Substitutions in a minibinder against a HEAT repeat protein

The target was a HEAT repeat domain-containing protein from Gammaproteobacteria, possibly a single domain of it: MSRERVSKGKIIQKKDEKVIKVLLTLKPEVSGDEFVSTFIKEFPSDWERVKKRYKEHERLTPKGKSHPMALPHQYLLNASKKIREQYANGKDLNELLIEFNTPKPKFVEETPKDIDKLMNKIQDLSSYEVRIEAVNKLGKFKCEKSILALTKCLSDDPVFDVRDTAYQRLIRFGCSINKPSKGQPYIDPEIQFKLQNVKSQLKDGFSQEKFTIKFKTMYPTEFDLQRYHQKNRFKHWLKSMIDNLPKT

The starting design was a 70-residue minibinder: EDELLRGFFYRYAYSMAMHAKASGLRVSSRQILRYARRKLTPEEYERYRRYYYRNKAEFARKHGLEGVLV

Predicted structure:
């Protein structure tokens, strides 16, 4: 008959990510007690797992002996201490969250042979996907041209995912830079004028496919932004916009 | 004069509101009028702002924008 043992494995899955998510709603000077209270509210299932593991230690530890697990409240204080101290000392929590969620591929300190091709791809106005691919390739090579190009993407690219990808690569190079803002929801006050101008270049009875090709040609940046923001709803979005253009 | 102000409505409110509607977003009168203020002379803007508020509800009903213009 085997002896019952305390459960093994992680008590809190994605612990550091969850600690950061809680701290993002709190001031840097927050007390440990306020942190714990907030964590319990946001992650009640994890709290129950902490209490359950503590009760297992209590039940299964021989009388007169101590066990290594702290009381549940203290367990949460201990588990969060490093990140809470980093936050209090001014560390950007969004940078930490990116670090935990992003694999860190190696880079070399060389200029890639195809640097000119990559530099052209980061300027492809009509495809954020092409720009992201080029940003990731440049991010494998820590050299002066890569750093300049990635820095320009971070500051100037209209698409957040391009800016954020450039940011992640520059952080891995060890550059000191600010995290990009996600920005406000995108509304273009001139969109109807742009789409009317596209329509004027097409024969009556045009297909949406022909409209899309012309839209990309005439307004590549707007086309790219709308594809980015609408994702799989882009065709539906475009049909709605076309249907609501003024007649004549 | 009403024709001019109606034209301003379609240029400075309708385009933004339809973009917002198609994208599942809302747009405020403040956003709309801030854009118009940058495009119009002060005199044109004041006449348009009064026309806008006077006609906002009817415009929203006519174009199905009640949930979009806030």

The site centred on a target loop running from Gln184 to Glu190. Around it lay helical residues, including Ile191, Gln192, Gln226, Gln230, Trp237, Met241 and Asn244. The binder laid its first helix across this surface, with further contacts from the following loop and from Tyr35 in its second helix. Below, residues numbered up to 70 are the binder's, and higher numbers are the target's.

Every structure and outcome here reflects a computational prediction of the interface, and none was measured in a laboratory. Each mutant was made from, and compared with, the best design so far, called the working design.

1. The first substitution was Tyr14→Arg, in the first helix. The tyrosine had rested against the target's Gln192 and hydrogen-bonded to the backbone of Asn244. With arginine there, predicted binding improved, and the mutant became the working design. Arg14 reached Pro246, while the binder's Tyr12 gained contact with Pro189 and Glu190, and Ser15 settled against Pro189. The flexible side chain may have let the helix sit more snugly along the target loop.

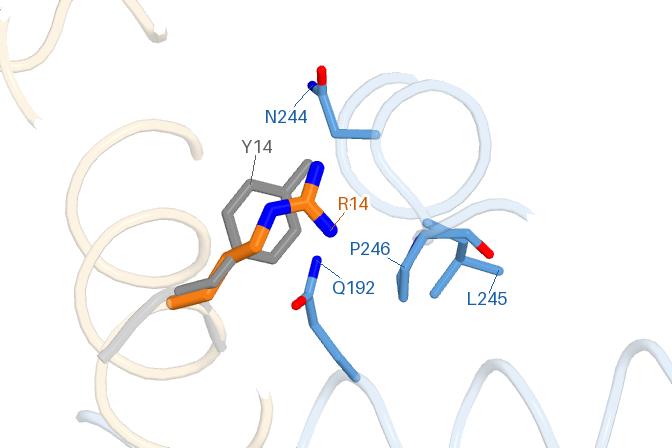
Tyr14→Arg near the target's Gln192, Asn244 and Pro246, with the old side chain gray, the new one orange and target residues blue. The close-ups each come from a single predicted structure, whose polar contacts are dashed; a bond that most other predictions lack is treated as absent in the text.

2. Ala20→Tyr and Ser23→Tyr came together, both in the first helix. Ala20 had only grazed the target's Ile187, while Ser23 hydrogen-bonded to Gln230 and Trp237. Binding dropped sharply, according to the model, which could not place the mutant reliably. Large rings probably crowded a close-fitting face of the helix, though either substitution could have been responsible.

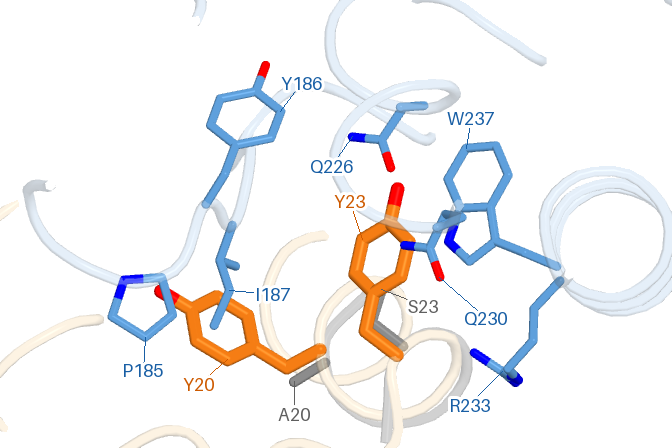
Ala20→Tyr and Ser23→Tyr, overlaid on the working design's pose, near the target's Ile187, Gln230 and Trp237.

3. Next, His19→Arg was paired with Ser23→Ala. His19 had nestled among the target's Tyr186, Ile187, Asp188, Ile191 and Trp237, hydrogen-bonding to Gln226 and the Asp188 backbone. Ser23 had bonded to Gln230 and Trp237. The mutant's predicted affinity sank far below the working design's, and no dependable binding arrangement emerged. A long, charged arginine may have fitted the pocket poorly, and alanine has no hydroxyl to make serine's bonds, but the two effects could not be separated.

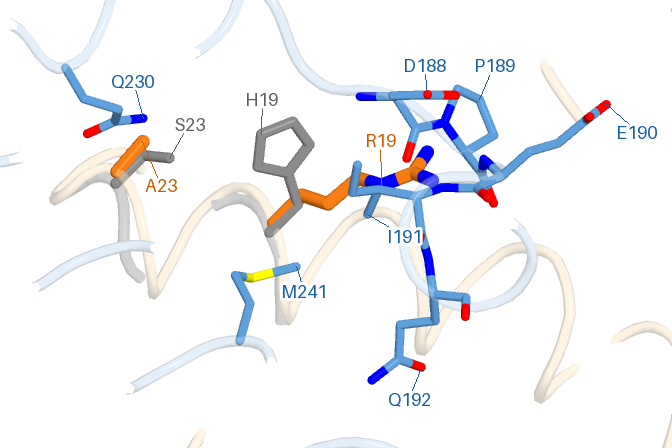
His19→Arg and Ser23→Ala, overlaid on the working design's pose, near the target's Asp188, Ile191, Gln230 and Met241.

4. This mutant combined Ser15→Arg with Tyr35→Gln. Ser15 had hydrogen-bonded to the target backbone at Asp188, Pro189, Ile191 and Gln192. Tyr35 had leaned on Pro189 and bonded to Glu190. With both substitutions, modelled binding weakened greatly, and the binder's position became uncertain. Arginine was probably too large for the turn of backbone around the serine, though losing the tyrosine ring may also have mattered.

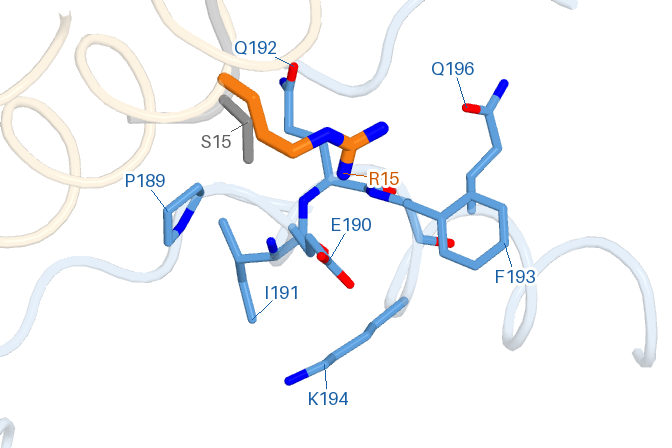
Ser15→Arg, overlaid on the working design's pose, beside the target's Pro189, Glu190, Ile191 and Gln192.

5. Ser15→Ala was tried with Leu25→Met. The serine had bonded to that same turn of backbone, and Leu25, in the loop after the first helix, had touched the target's Ile187. Computed binding fell steeply. Met25 still touched Ile187, but Ala15 kept only a contact with Gln192, and Tyr12 and Arg14 lost the contacts gained in the first mutant. The missing serine hydroxyl was the likelier cause, although it was not tested alone.

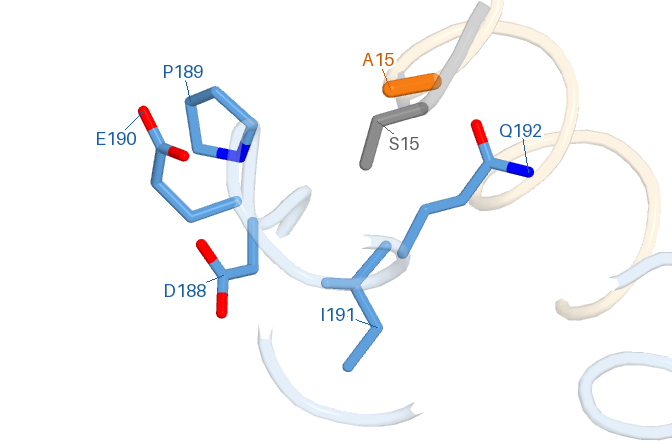
Ser15→Ala beside the target's Asp188, Pro189, Ile191 and Gln192.

6. Gln31→Arg changed a residue in the second helix that had only brushed the target's Ile187. This mutant's predicted affinity rose above the working design's, so Arg31 was carried forward alongside Arg14. The arginine lay against Ile187 and hydrogen-bonded to the backbone of Pro185. Its length probably served twice, with the carbon chain covering a hydrophobic neighbour and the guanidinium tip reaching a backbone carbonyl.

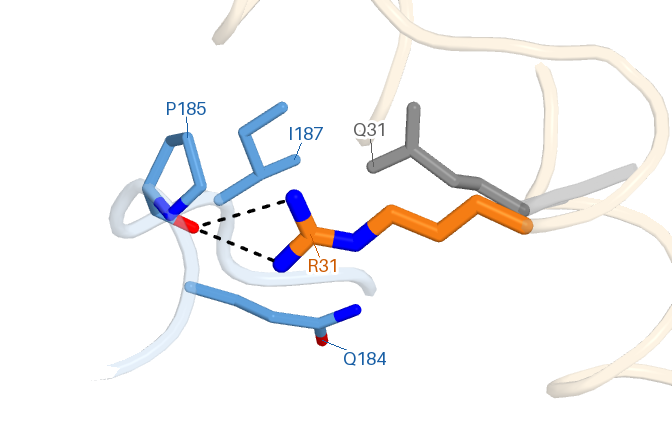
Gln31→Arg near the target's Gln184, Pro185 and Ile187.

7. Arg14→Tyr restored the original residue. In the current working design, Arg14 had lain against the target's Gln192 and hydrogen-bonded to both it and the Asn244 backbone. With tyrosine back, predicted binding weakened. Tyr14 touched Gln192 but made neither bond, Tyr12 lost Glu190, and Ser15 lost its Pro189 contact and its bond to Asp188. As in the first mutant, position 14 seemed to affect how well its neighbours were seated.

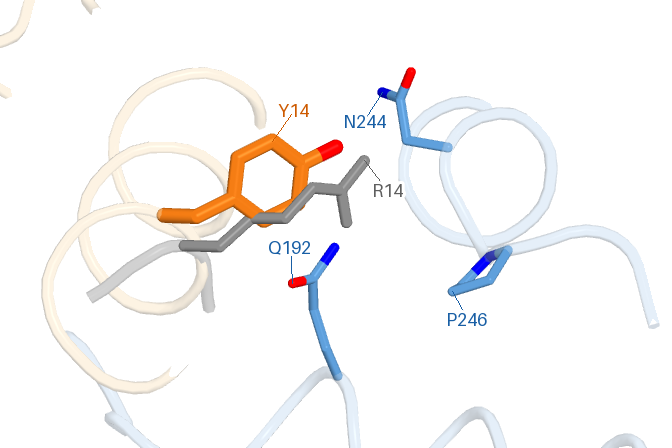
Arg14→Tyr near the target's Gln192, Asn244 and Pro246.

8. Arg11→Met and Ala20→Leu both altered the first helix. Arg11 had rested on the target's Phe193, and Ala20 now sat against Ile187. Binding dropped heavily in the prediction, which gave no trustworthy placement for the binder. Both mutants that enlarged Ala20 had fared badly, suggesting little room there, but each carried another substitution that could explain the result.

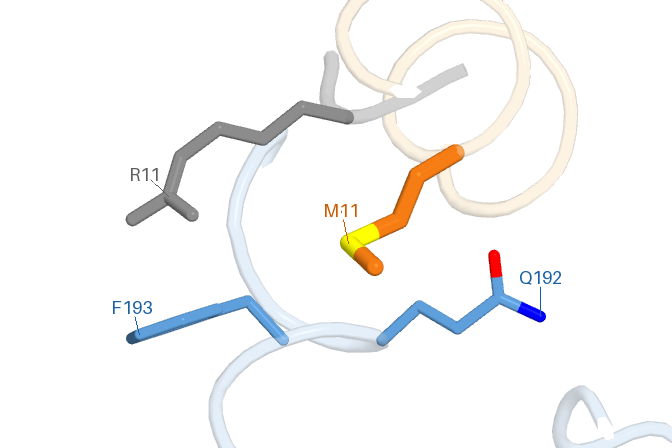
Arg11→Met near the target's Gln192 and Phe193.

9. His19→Ala was made alone, at the residue that filled the pocket between the target loop and Trp237 and bonded to Gln226 and Asp188. The mutant's computed affinity fell far below the working design's. Alanine only skimmed Ile187, Asp188 and Ile191. Farther along the helix, Tyr12 lost Glu190, and Arg14 and Ser15 lost their bonds to the Asn244 and Asp188 backbones. The histidine therefore appeared to anchor the whole helix.

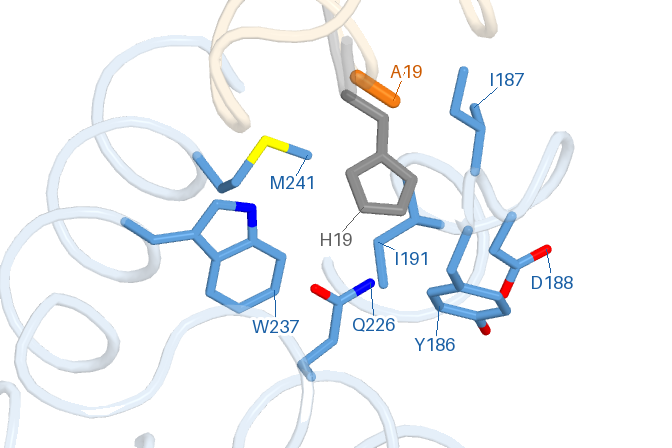
His19→Ala among the target's Tyr186, Ile187, Asp188, Ile191, Gln226 and Trp237.

10. Met16→His replaced a first-helix side chain lying across the target's Ile187 and Pro189. With histidine, modelled binding weakened greatly. His16 touched the same residues, so the contacts alone did not explain the loss. One possibility is that a polar imidazole was costly to bury against these nonpolar side chains.

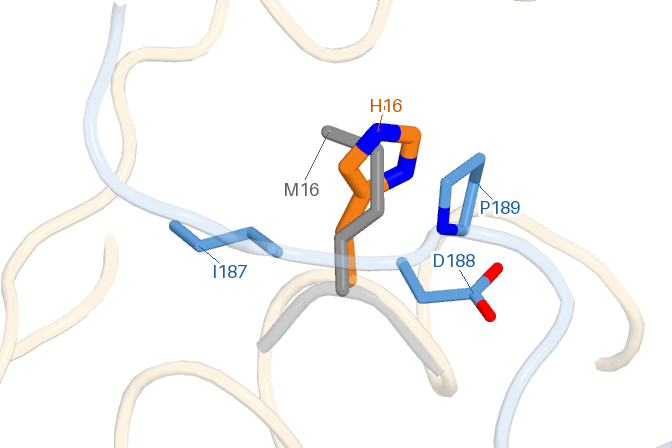
Met16→His beside the target's Ile187, Asp188 and Pro189.

11. Tyr12→Phe removed only a hydroxyl from a ring that had touched the target's Pro189 and Glu190. Predicted binding dropped sharply. Phe12 made no lasting contact with the target, and Ser15 lost its Pro189 contact and its bond to Asp188. The hydroxyl may have helped hold the ring beside the charged Glu190, although no hydrogen bond between them had been seen.

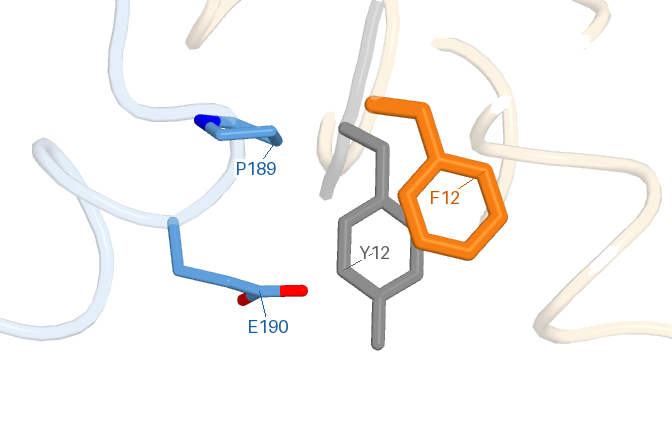
Tyr12→Phe beside the target's Pro189 and Glu190.

12. Leu4→Phe, early in the first helix, came with Leu65→Phe, in a loop near the binder's C-terminus. Neither leucine had consistently touched the target. The mutant's expected affinity exceeded the working design's, and both substitutions were kept. The phenylalanines also stayed clear of the target. Elsewhere, the Tyr10 backbone gained a hydrogen bond to Gln192 and Met18 reached Met241 and Leu245, while Lys39 lost a salt bridge to Glu190. The effect was presumably indirect, perhaps through the binder's own fold, and could not be assigned to either phenylalanine.

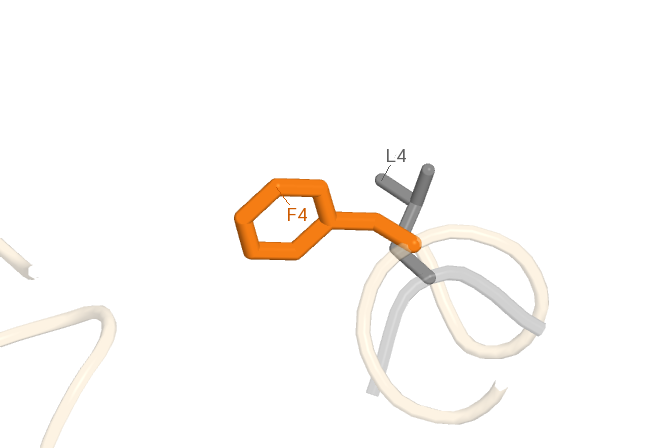
Leu4→Phe, with no target residue close enough to be drawn.

13. Met16→Tyr returned to the methionine covering the target's Ile187 and Pro189. With tyrosine, predicted binding held about steady, and the working design kept Met16. Tyr16 touched the same residues, and Ser15 gained a bond to the Glu190 backbone. A ring evidently could fit here, so histidine's poor showing more likely reflected its smaller, more polar ring.

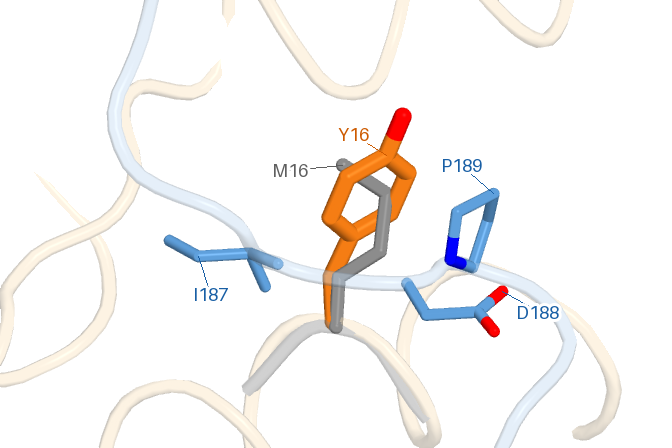
Met16→Tyr beside the target's Ile187, Asp188 and Pro189.

14. Leu25→Trp enlarged a loop residue that now touched the target's Pro185 and Ile187. Binding declined, according to the model. Trp25 added a contact with Tyr186 and Ala22 reached Trp237, but His19 lost Met241 and Ala20 lost Ile187. The bulky indole may have nudged the end of the helix out of place, outweighing the surface it gained.

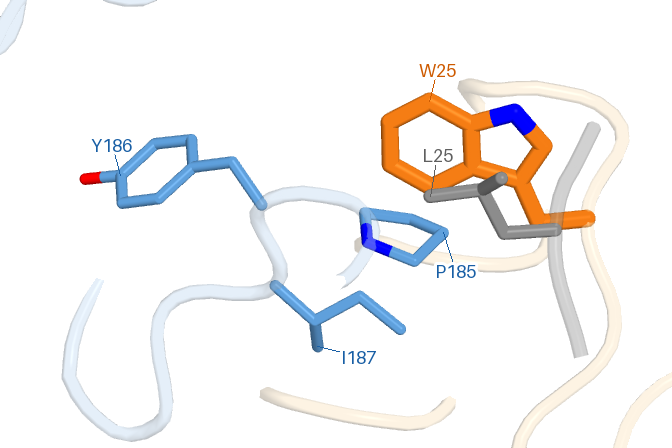
Leu25→Trp beside the target's Pro185, Tyr186 and Ile187.

15. His19→Tyr was combined with Lys39→Tyr. His19 had occupied its pocket, bonding to the target's Gln226 and Asp188, while Lys39, in the second helix, had only grazed Glu190. The mutant's predicted affinity sank far below the working design's. Tyr19 filled the pocket and bonded to Gln226 but lost Asp188, and Tyr39 made no lasting contact. Ser15 lost its Asp188 bond and Pro189 contact, and Ala20 lost Ile187. Probably only histidine had the shape to bridge Gln226 and Asp188, though Tyr39 may have contributed.

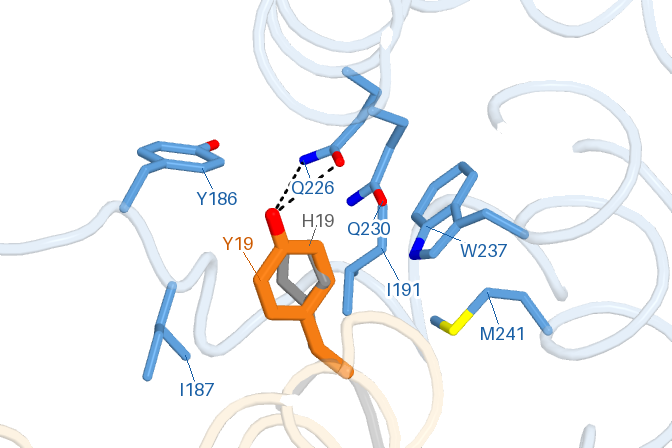
His19→Tyr among the target's Tyr186, Ile187, Ile191, Gln226, Trp237 and Met241.

16. Ser15→Pro was paired with Arg31→Lys. Ser15 had bonded to the target backbone from Asp188 to Gln192, and Arg31 had covered Ile187 and bonded to Pro185. With these substitutions, computed binding weakened greatly. Pro15 touched only Gln192, and Lys31 merely brushed Pro185 and Ile187. Tyr10 lost its bond to Gln192, Arg11 lost Phe193 and Tyr12 lost Pro189. Proline lacks a hydroxyl and distorts helices, while lysine is shorter than arginine, so either could have done the damage.

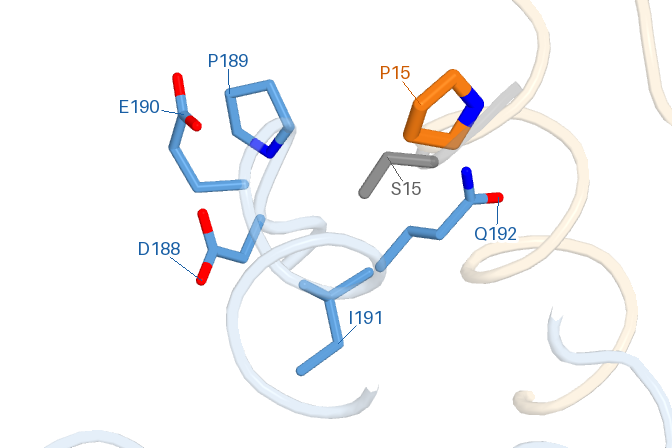
Ser15→Pro beside the target's Asp188, Pro189, Ile191 and Gln192.

The best design overall was the twelfth mutant, carrying Leu4→Phe, Tyr14→Arg, Gln31→Arg and Leu65→Phe. Its interface was modelled with confidence, and it was predicted to bind far better than the starting design. Its sequence was: EDEFLRGFFYRYARSMAMHAKASGLRVSSRRILRYARRKLTPEEYERYRRYYYRNKAEFARKHGFEGVLV

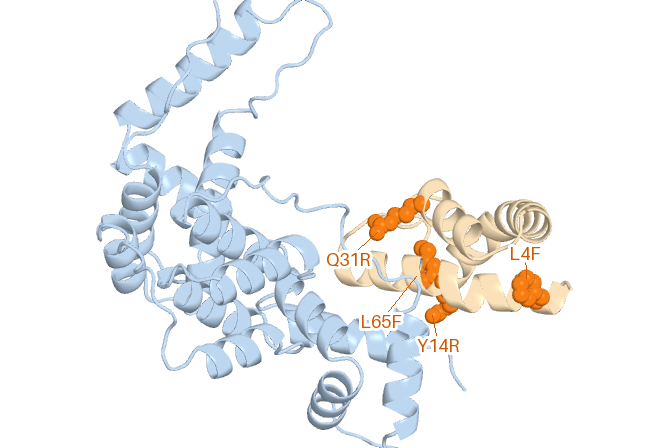
The final complex, with the target pale blue, the binder pale orange and the side chains that differ from the start as orange spheres.

For this target, the predictions favored a helix seated closely along the loop from Pro185 to Glu190. At its centre they favored His19, filling the pocket and bonding to Gln226 and the Asp188 backbone, and Ser15, whose small hydroxyl suited the neighbouring turn of backbone. Every mutant that changed either fared much worse, though only His19 was tested alone.

Around that core, they favored tyrosine over phenylalanine at 12, and methionine or tyrosine at 16 to cover Ile187 and Pro189. Arginine suited both 14 and 31, where its reach allowed hydrogen bonds to the target backbone. Evidence for keeping Arg11, a small Ala20 and the hydrogen-bonding Ser23 and Tyr35 came only from paired substitutions, as did the indirect benefit of phenylalanines at 4 and 65. The predictions argued against histidine at 16, tryptophan in place of Leu25 and, more tentatively, added bulk at 15, 20 or 23. New contacts at the edge appeared to be worth little if they unseated the centre of the helix.